The target is a TPM domain-containing protein from Desulfobulbaceae, possibly a single domain of it: MKNKKIEALYQETMVFLRYAVPEKNLSGAMQVVDRYREDIPGLLLLREYYRSLPEVREEAVERVVEMASYQGVMLFAVITEGYEYLYVVEKERVVYIGESGHEVDEELLAFFGFPAHEDYHRACRLLREHEVYRGTSKAASGRCPACFALEGEFHQFGCPVEVCPWCFGQLNRCNCRFDQLGVEQIGDEKEIARFQRLLTEKGRIRFRQDQAPAYPGLGDGLDPGDPAA

Its site consists mostly of loops and helices, where hydrophobic side chains and exposed backbone lie among charged residues. The starting binder, our first baseline, is an 82-residue minibinder: MSEFMELALALVREILDEFEAEKGMPVGVNLVPVELDGGLRYYLEWSVELLDTGRKERSSIVFTKESLDDALDYVEDFADEF

Co-folded model of the target and the binder:
């Protein structure tokens, strides 16, 4: 089932690529796409690049670089012969943010942990010397398979891998959110915001590659003192 | 309600109404738009009432317009558990 999504994404990317670059560059461009055949963020990124060529330049991608990441949101550079194009990838969203070195929002820099604009500009100047993005599907990547958070980071809100801090089961399957809010269902954005505050106050459980929900959907799977649970 | 939300809810209902018809278990579905991390997200929540106990099995997922298919796959996987 998971392979259906990756295959569809790969095929769409190849279709866009064939219309986007000169014939002489197709083989090389396809080799770059093939590198990310098993990597959802890489395929999403390349599909968006070829679907909506930045500055209407018909350029083949030569390299992909991950400049930064935080909580499963990744800042990528798509590198061609002449340019470096910056993208943010979050789940299924891919947003083009401009060419390398352009001015970016202070909030973006702070989110990715750049101490100052000079640190961002330095990273941009070093892009062509940077290590190639290797993908998230490698066994030692240290990323959440669902939301791509790094080891020790918080999951994206709503990630199905996130562990519940009240019961240590699967947060999106257990009833703790309803019990804590005192509701039968979450009916509006205000209740989502209350839940996020309650999670923060309780202490959200960060992604750890060696820890998974002990018992999805039934509350605390590690509670030895509650036999009726 | 936006056109996207109507489409998303209809697609979710297509899956869960078929499940309800096949299994006879009552299903509840709720969809809430929410601004998270500088972008619009959709909180989808659904429940299934187990026939033998009357207890509700609940689940949820957060998605974007771009990840609707992932959300639908997750709902299908949930339905397949029963």
């Amino acid at each position: 089932m998971k392979n259906k999504k990756i295959e569809a994404l790969y095929q769409e990317t190849m279709v866009f690529l064939r219309y986007a670059v000169p014939e002489k560059n197709l083989s090389g461009a396809m080799q770059v796409v093939d590198r990310y055949r098993e990597d959802i963020p890489g395929l999403l990124l390349l599909r968006e690049y070829y679907r909506s060529l930045p500055e209407v330049r018909e350029e083949a991608v030569e390299r992909v670089v991950e400049m930064a990441s935080y909580q499963g949101v990744m800042l990528f550079a798509v590198i061609t012969e002449g340019y470096e194009y910056l993208y943010v990838v979050e789940k299924e969203r891919v947003v083009y943010i401009g060419e390398s070195g352009h001015e970016v929002d202070e909030e973006l820099l702070a989110f990715f942990g750049f101490p100052a604009h000079e640190d961002y500009h330095r990273a941009c100047r070093l892009l062509r010397e940077h290590e190639v993005y290797r993908g998230t599907s490698k066994a030692a990547s240290g990323r959440c398979p669902a939301c791509f958070a790094l080891e020790g980071e918080f999951h994206q809100f709503g990630c199905p891998v996130e562990v519940c801090p009240w019961c240590f089961g699967q947060l999106n399957r257990c009833n703790c959110r309803f019990d804590q809010l005192g509701v039968e269902q979450i009916g509006d954005e205000k209740e989502i915001a209350r839940f996020q505050r309650l999670l923060t106050e309780k202490g959200r459980i960060r992604f750890r590659q060696d820890q998974a929900p002990a018992y999805p959907g039934l509350g605390d799977g590690l509670d030895p003192g509650d036999p009726a649970a | 309600m936006s056109e996207f939300m109507e489409l998303a809810l209809a697609l979710v209902r297509e899956i869960l109404d078929e499940f309800e018809a096949e299994k006879g278990m009552p299903v509840g579905v709720n969809l809430v738009p929410v601004e998270l991390d500088g972008g619009l997200r959709y909180y989808l929540e659904w429940s299934v009432e187990l026939l033998d106990t009357g207890r509700k099995e609940r689940s949820s997922i957060v998605f974007t317009k771009e990840s609707l298919d992932d959300a639908l796959d997750y709902v299908e996987d949930f339905a397949d558990e029963f």

Every structure here, like every gain, loss or tie, is a computational estimate and not a measurement.

Problem. In the binder, V32 on strand 1 rests against target G187 and D188, while R41 on strand 2 forms a salt bridge with target E90. Suppose someone swaps in V32H/R41Y. Is that an upgrade for binding?

Solution. No, a large predicted downgrade. H32 meets target D188 and I192, Y41 only grazes target Q156, and the binder shifts, losing its hydrogen bond from Y43 to target R177. The lost salt bridge, the bulkier histidine or both may be responsible. The baseline stays.

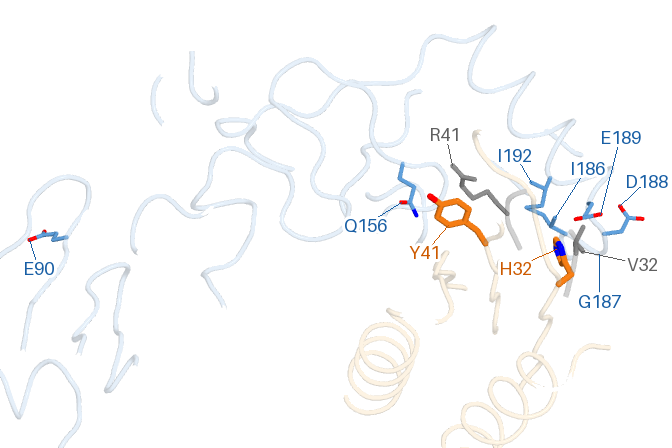
V32H/R41Y near target E90, Q156, D188 and I192, with old side chains gray, new ones orange and target residues blue. Dashes in these pictures mark polar contacts in a single prediction; the text counts only contacts that most of the models share.

Problem. Binder A10, on helix 1, has no lasting contact with the target. Say we engineer in A10E. Gain, loss, or no real change?

Solution. No real change is predicted. The glutamate also makes no steady contact, which probably explains the tie. We keep A10.

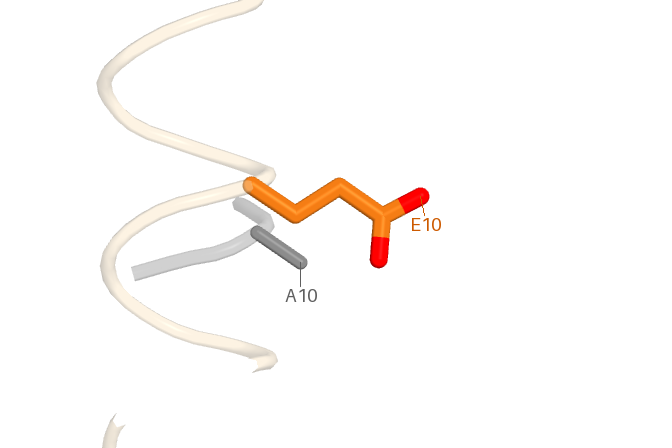
A10E, with no target residue close enough to draw.

Problem. Binder V62, on strand 3, lies against target F157 and G158. How would you characterise the effect of V62F?

Solution. Neutral: modelled binding is essentially unaltered. The ring keeps those partners and reaches target I192, while binder E66 loses touch with target R93. These changes may offset each other, and V62 stays.

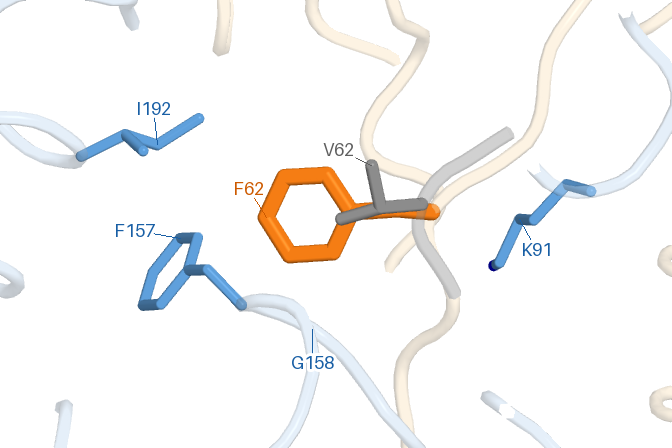
V62F with target K91, F157, G158 and I192.

Problem. Binder E35, on strand 1, hydrogen-bonds through its backbone to target E189, and binder E66, in a loop, leans on target E92 and R93. Would E35W/E66Q be an upgrade?

Solution. No, a severe predicted downgrade, and we discard it. The mutant cannot be placed reliably on the target, so there are no new contacts to interpret. Both edits remove a negative charge, and either could be at fault.

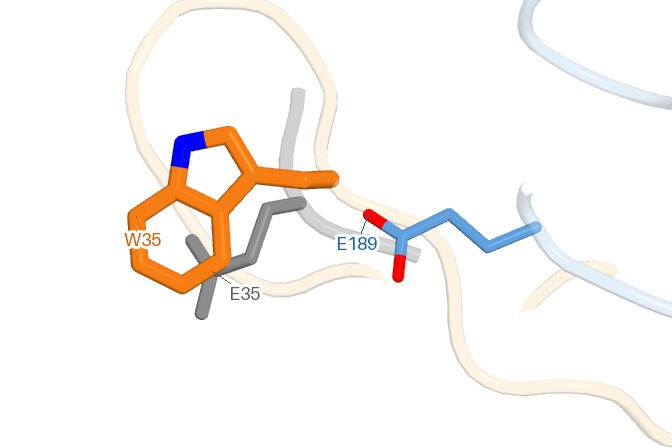
E35W overlaid on the baseline pose, beside target E189.

Problem. Binder S60, on strand 3, hydrogen-bonds to target R177 and, through its backbone, to target N172. Say we build in S60W. Gain, loss, or no real change?

Solution. A predicted gain. Tryptophan keeps the backbone bonds, adds a hydrogen bond to the backbone of target L171, and nestles among target F157, G158, L171, N172, R177 and F195. Binder E45 trades its contacts with target Q185 and I186 for a salt bridge to R177. The indole probably fills a largely hydrophobic hollow that serine leaves empty. This mutant becomes the baseline.

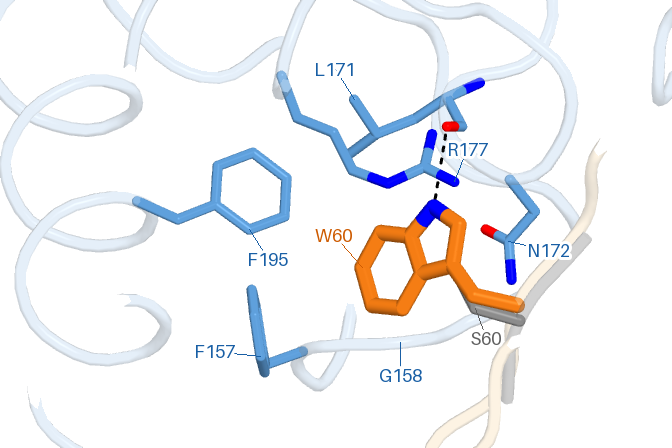
S60W with target F157, G158, L171, N172, R177 and F195.

Problem. Binder D70, on helix 2, sits near the like charge of target E92. What is the effect of D70Y on binding?

Solution. Neutral, by prediction. Tyrosine only brushes target E92, P160 and Y215, and binder Y74 gains contact with target P216. Any repulsion relieved seems to matter little, so we keep D70.

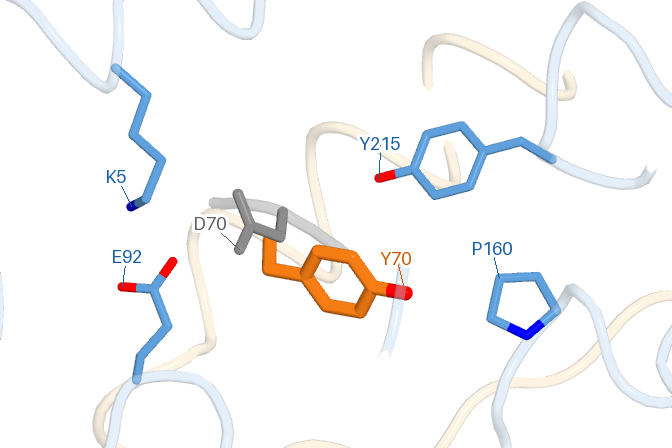
D70Y with target K5, E92, P160 and Y215.

Problem. Binder G39, on strand 2, just skims target R93. Suppose someone swaps in G39N. Is that an upgrade?

Solution. No, more of a wash in the prediction. Asparagine hydrogen-bonds to R93, but such a bond may do little more than replace bonds to water. The baseline is unchanged.

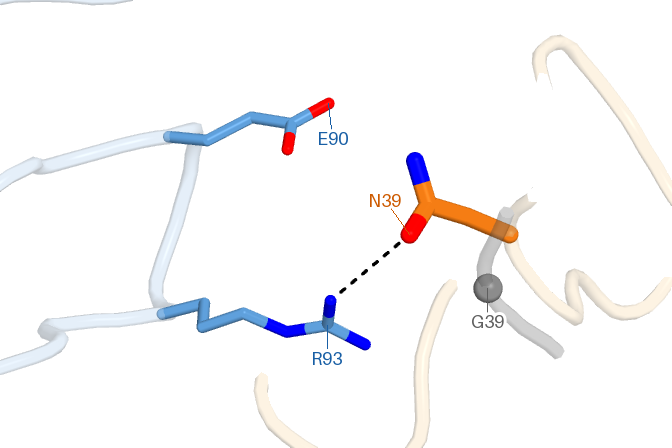
G39N with target E90 and R93.

Problem. Binder L36, on strand 1, rests on target F157. Say we introduce L36Q. Gain, loss, or no real change?

Solution. No real change in computed binding. Glutamine makes only glancing contact with target F157 and Q196, suggesting that this leucine's packing contributes little. L36 stays.

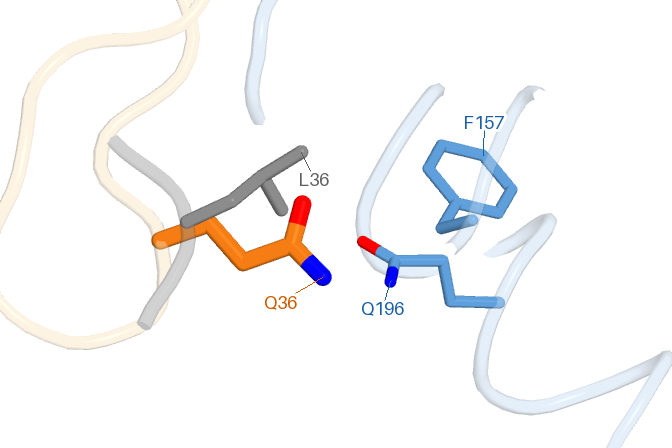
L36Q with target F157 and Q196.

Problem. Binder R55, on strand 3, has no consistent target partner in this baseline. How would you characterise R55L?

Solution. Neutral: binding is expected to be about the same. Leucine finds no partner either, so the charge appears dispensable here. The edit is not carried forward.

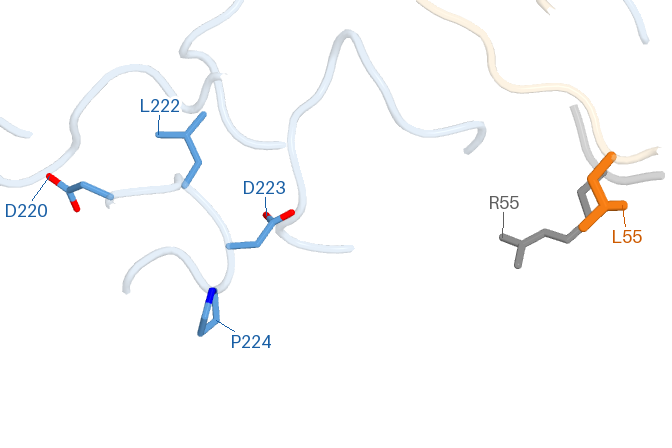
R55L with target D220, L222, D223 and P224.

Problem. The binder's loop residue E66 now lies against target E92. Suppose someone makes E66M on its own. Is that an upgrade?

Solution. No, a large predicted downgrade, leaving no dependable bound arrangement. The loop may need a negative charge near target R93, though the baseline's contacts do not explain so large an effect. We keep E66.

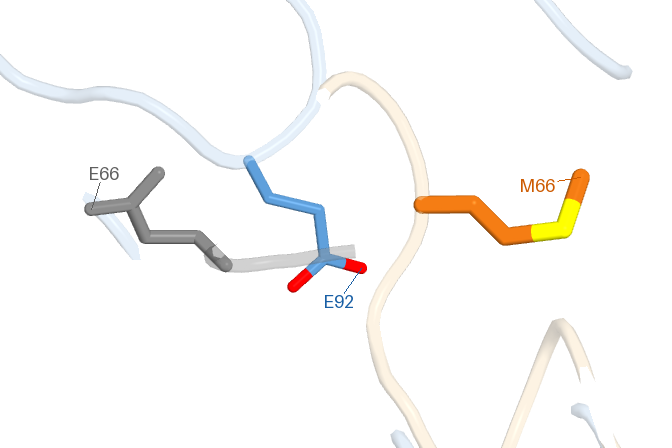
E66M overlaid on the baseline pose, beside target E92.

Problem. On binder strand 1, V32 contacts target G187, D188 and I192, and V34 contacts target E189 and I192. Say we engineer in V32I/V34A. Gain, loss, or no real change?

Solution. A gain in predicted binding. I32 extends its reach to target I186, while A34 keeps valine's partners. Binder L36 now also meets target I192, and binder D37 hydrogen-bonds to target Q196. More bulk at one position and less at the other may seat the strand better, but neither edit can be credited alone. Both join S60W in the baseline.

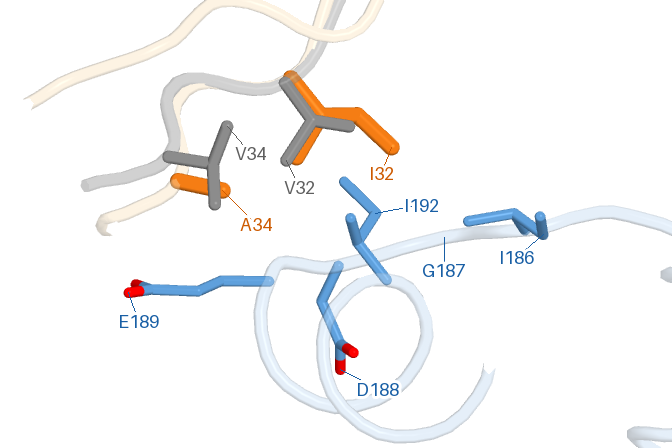
V32I/V34A with target I186, G187, D188, E189 and I192.

Problem. Binder A34 sits against target E189 and I192. How does A34D affect binding?

Solution. Unfavourably: predicted binding suffers. Aspartate still touches I192 but brings its negative charge close to E189. Binder L36 loses target F157 and I192, and binder D37 loses its bond to target Q196. Repulsion plausibly nudges this end of the strand away. A34 stays.

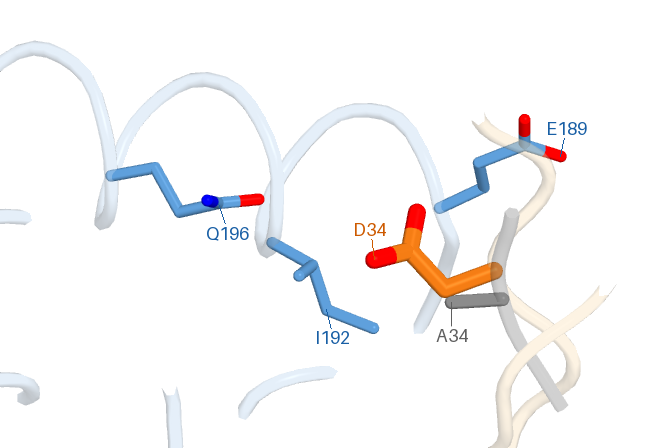
A34D with target E189, I192 and Q196.

Problem. Binder I32 covers target I186, G187, D188 and I192, while binder I61, on strand 3, hardly reaches target G158. Would swapping in I32S/I61G be an upgrade?

Solution. No, a predicted downgrade. Serine only skims the patch, and G61 remains marginal. Binder Y43 gains target F195, but W60 loses a backbone hydrogen bond to target N172. Lost packing at 32, a strand loosened by glycine, or both could explain it. The baseline holds.

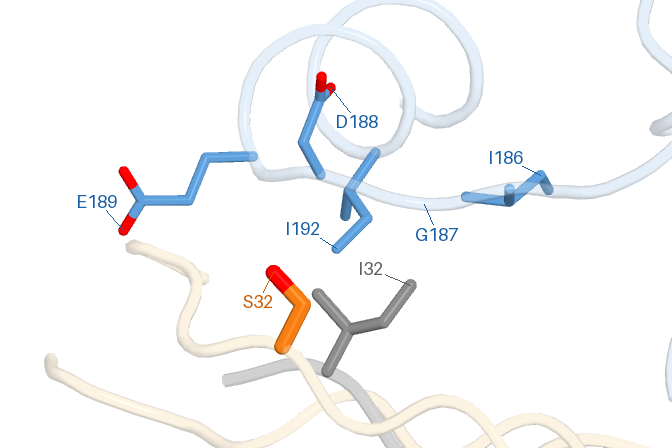
I32S with target I186, G187, D188, E189 and I192.

Problem. Binder Y43, on strand 2, hydrogen-bonds to target R177 and presses against target I186 and I192. Binder E81, on helix 2, forms a salt bridge with target R173. Say we make Y43R/E81I. Gain, loss, or no real change?

Solution. A heavy predicted loss, with no trustworthy placement of the binder. Arginine at 43 could repel R177, and isoleucine cannot form the salt bridge, but their shares cannot be separated. Neither edit is kept.

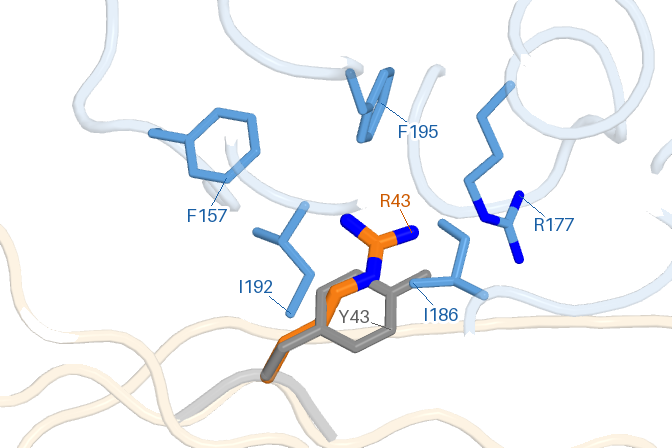
Y43R overlaid on the baseline pose, with target F157, R177, I186, I192 and F195.

Problem. Binder E76, on helix 2, lightly brushes target M1. How would you characterise E76D?

Solution. Neutral: computed binding hardly moves. The shorter aspartate has no steady target contact, and there is probably little to lose here. E76 remains.

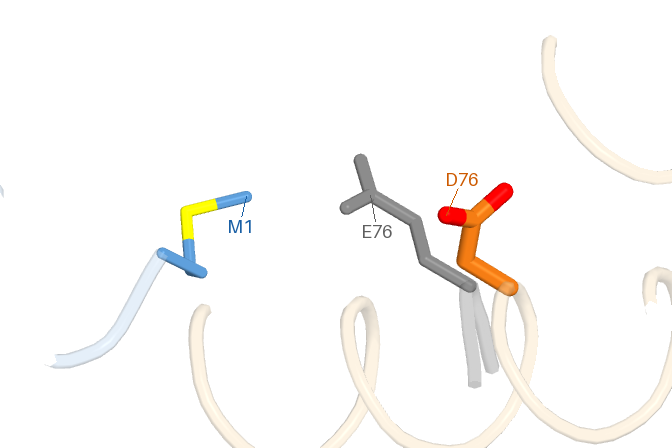
E76D with target M1.

Problem. Binder E35 bonds through its backbone to target E189, while binder D69, on helix 2, has no regular partner. Suppose someone swaps in E35D/D69H. Is that an upgrade?

Solution. No, a predicted wash. D35 keeps the hydrogen bond, as one might expect of a backbone interaction, and H69 does not engage the target. The baseline stays.

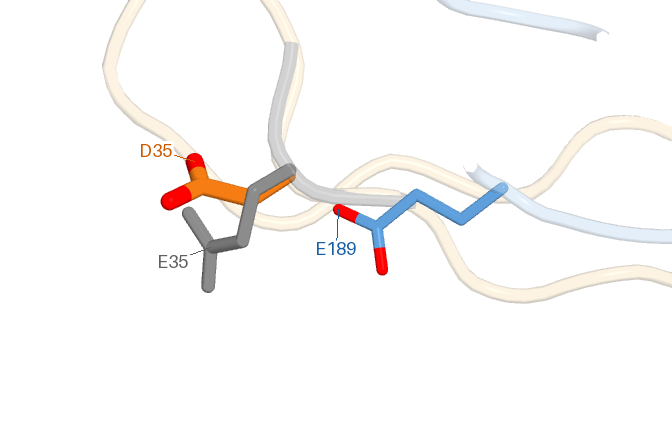
E35D with target E189.

Problem. In this baseline, binder E66 touches target E92 and R93. Say we engineer in E66D. Gain, loss, or no real change?

Solution. No real change is expected, and E66 stays. Aspartate lies against R93 and forms a salt bridge with it. Both acids work here, whereas the mutants carrying methionine or glutamine fare badly. That suggests charge matters more than length, although glutamine is tested only alongside E35W.

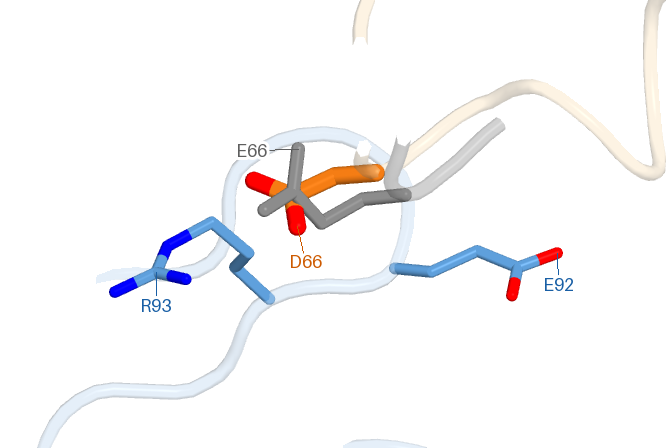
E66D with target E92 and R93.

Problem. Binder I32 lies across target I186, G187, D188 and I192. What is the effect of I32Q on binding?

Solution. Unfavourable: modelled binding suffers. Glutamine keeps G187 and I192 but loses I186 and D188. A flexible polar side chain probably fits this surface less well than a branched hydrocarbon. We keep I32.

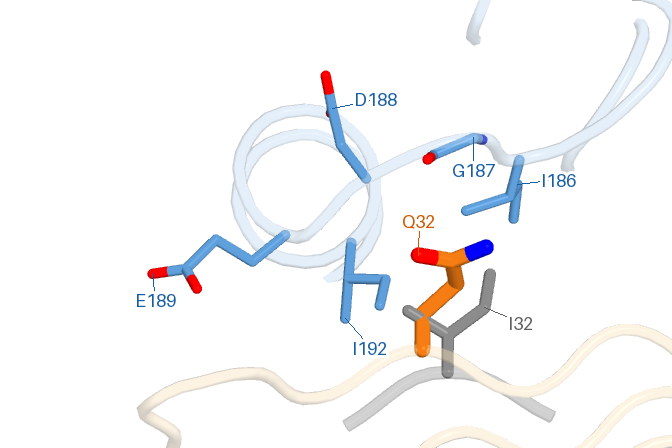
I32Q with target I186, G187, D188, E189 and I192.

The best design overall carries V32I/V34A/S60W, has a confidently modelled interface, and is predicted to bind far better than the start: MSEFMELALALVREILDEFEAEKGMPVGVNLIPAELDGGLRYYLEWSVELLDTGRKERSWIVFTKESLDDALDYVEDFADEF

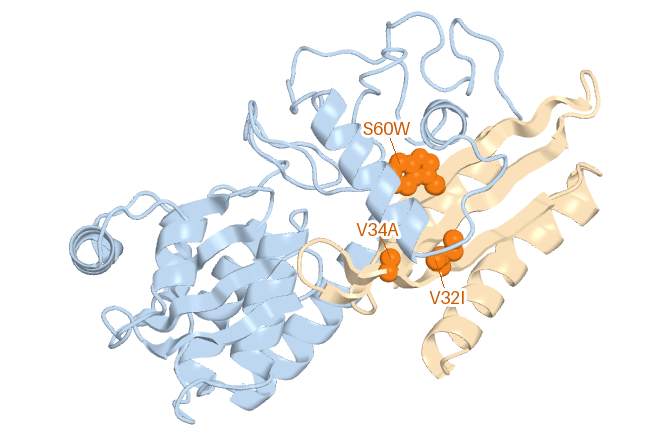
The final complex, with the target pale blue, the binder pale orange and the side chains of V32I/V34A/S60W as orange spheres.

What, then, does this target want? The predictions favour tryptophan at binder position 60, reaching target F157, L171 and F195 while its backbone pairs with N172. On strand 1 they favour a branched hydrophobic residue at 32 together with a small uncharged one at 34, facing the target stretch from I186 to I192. They also favour an acid at binder position 66, near target R93. The best design retains binder Y43 against target R177, I186 and I192, and salt bridges from binder R41 and E81 to target E90 and R173 respectively, though the evidence for these comes only from paired edits.

The predictions argue against polar residues at binder position 32, a negative charge at 34 and removal of the acid at 66. They show no clear reward for a larger ring at 62, an added hydrogen bond at 39 or the edits tried away from the interface.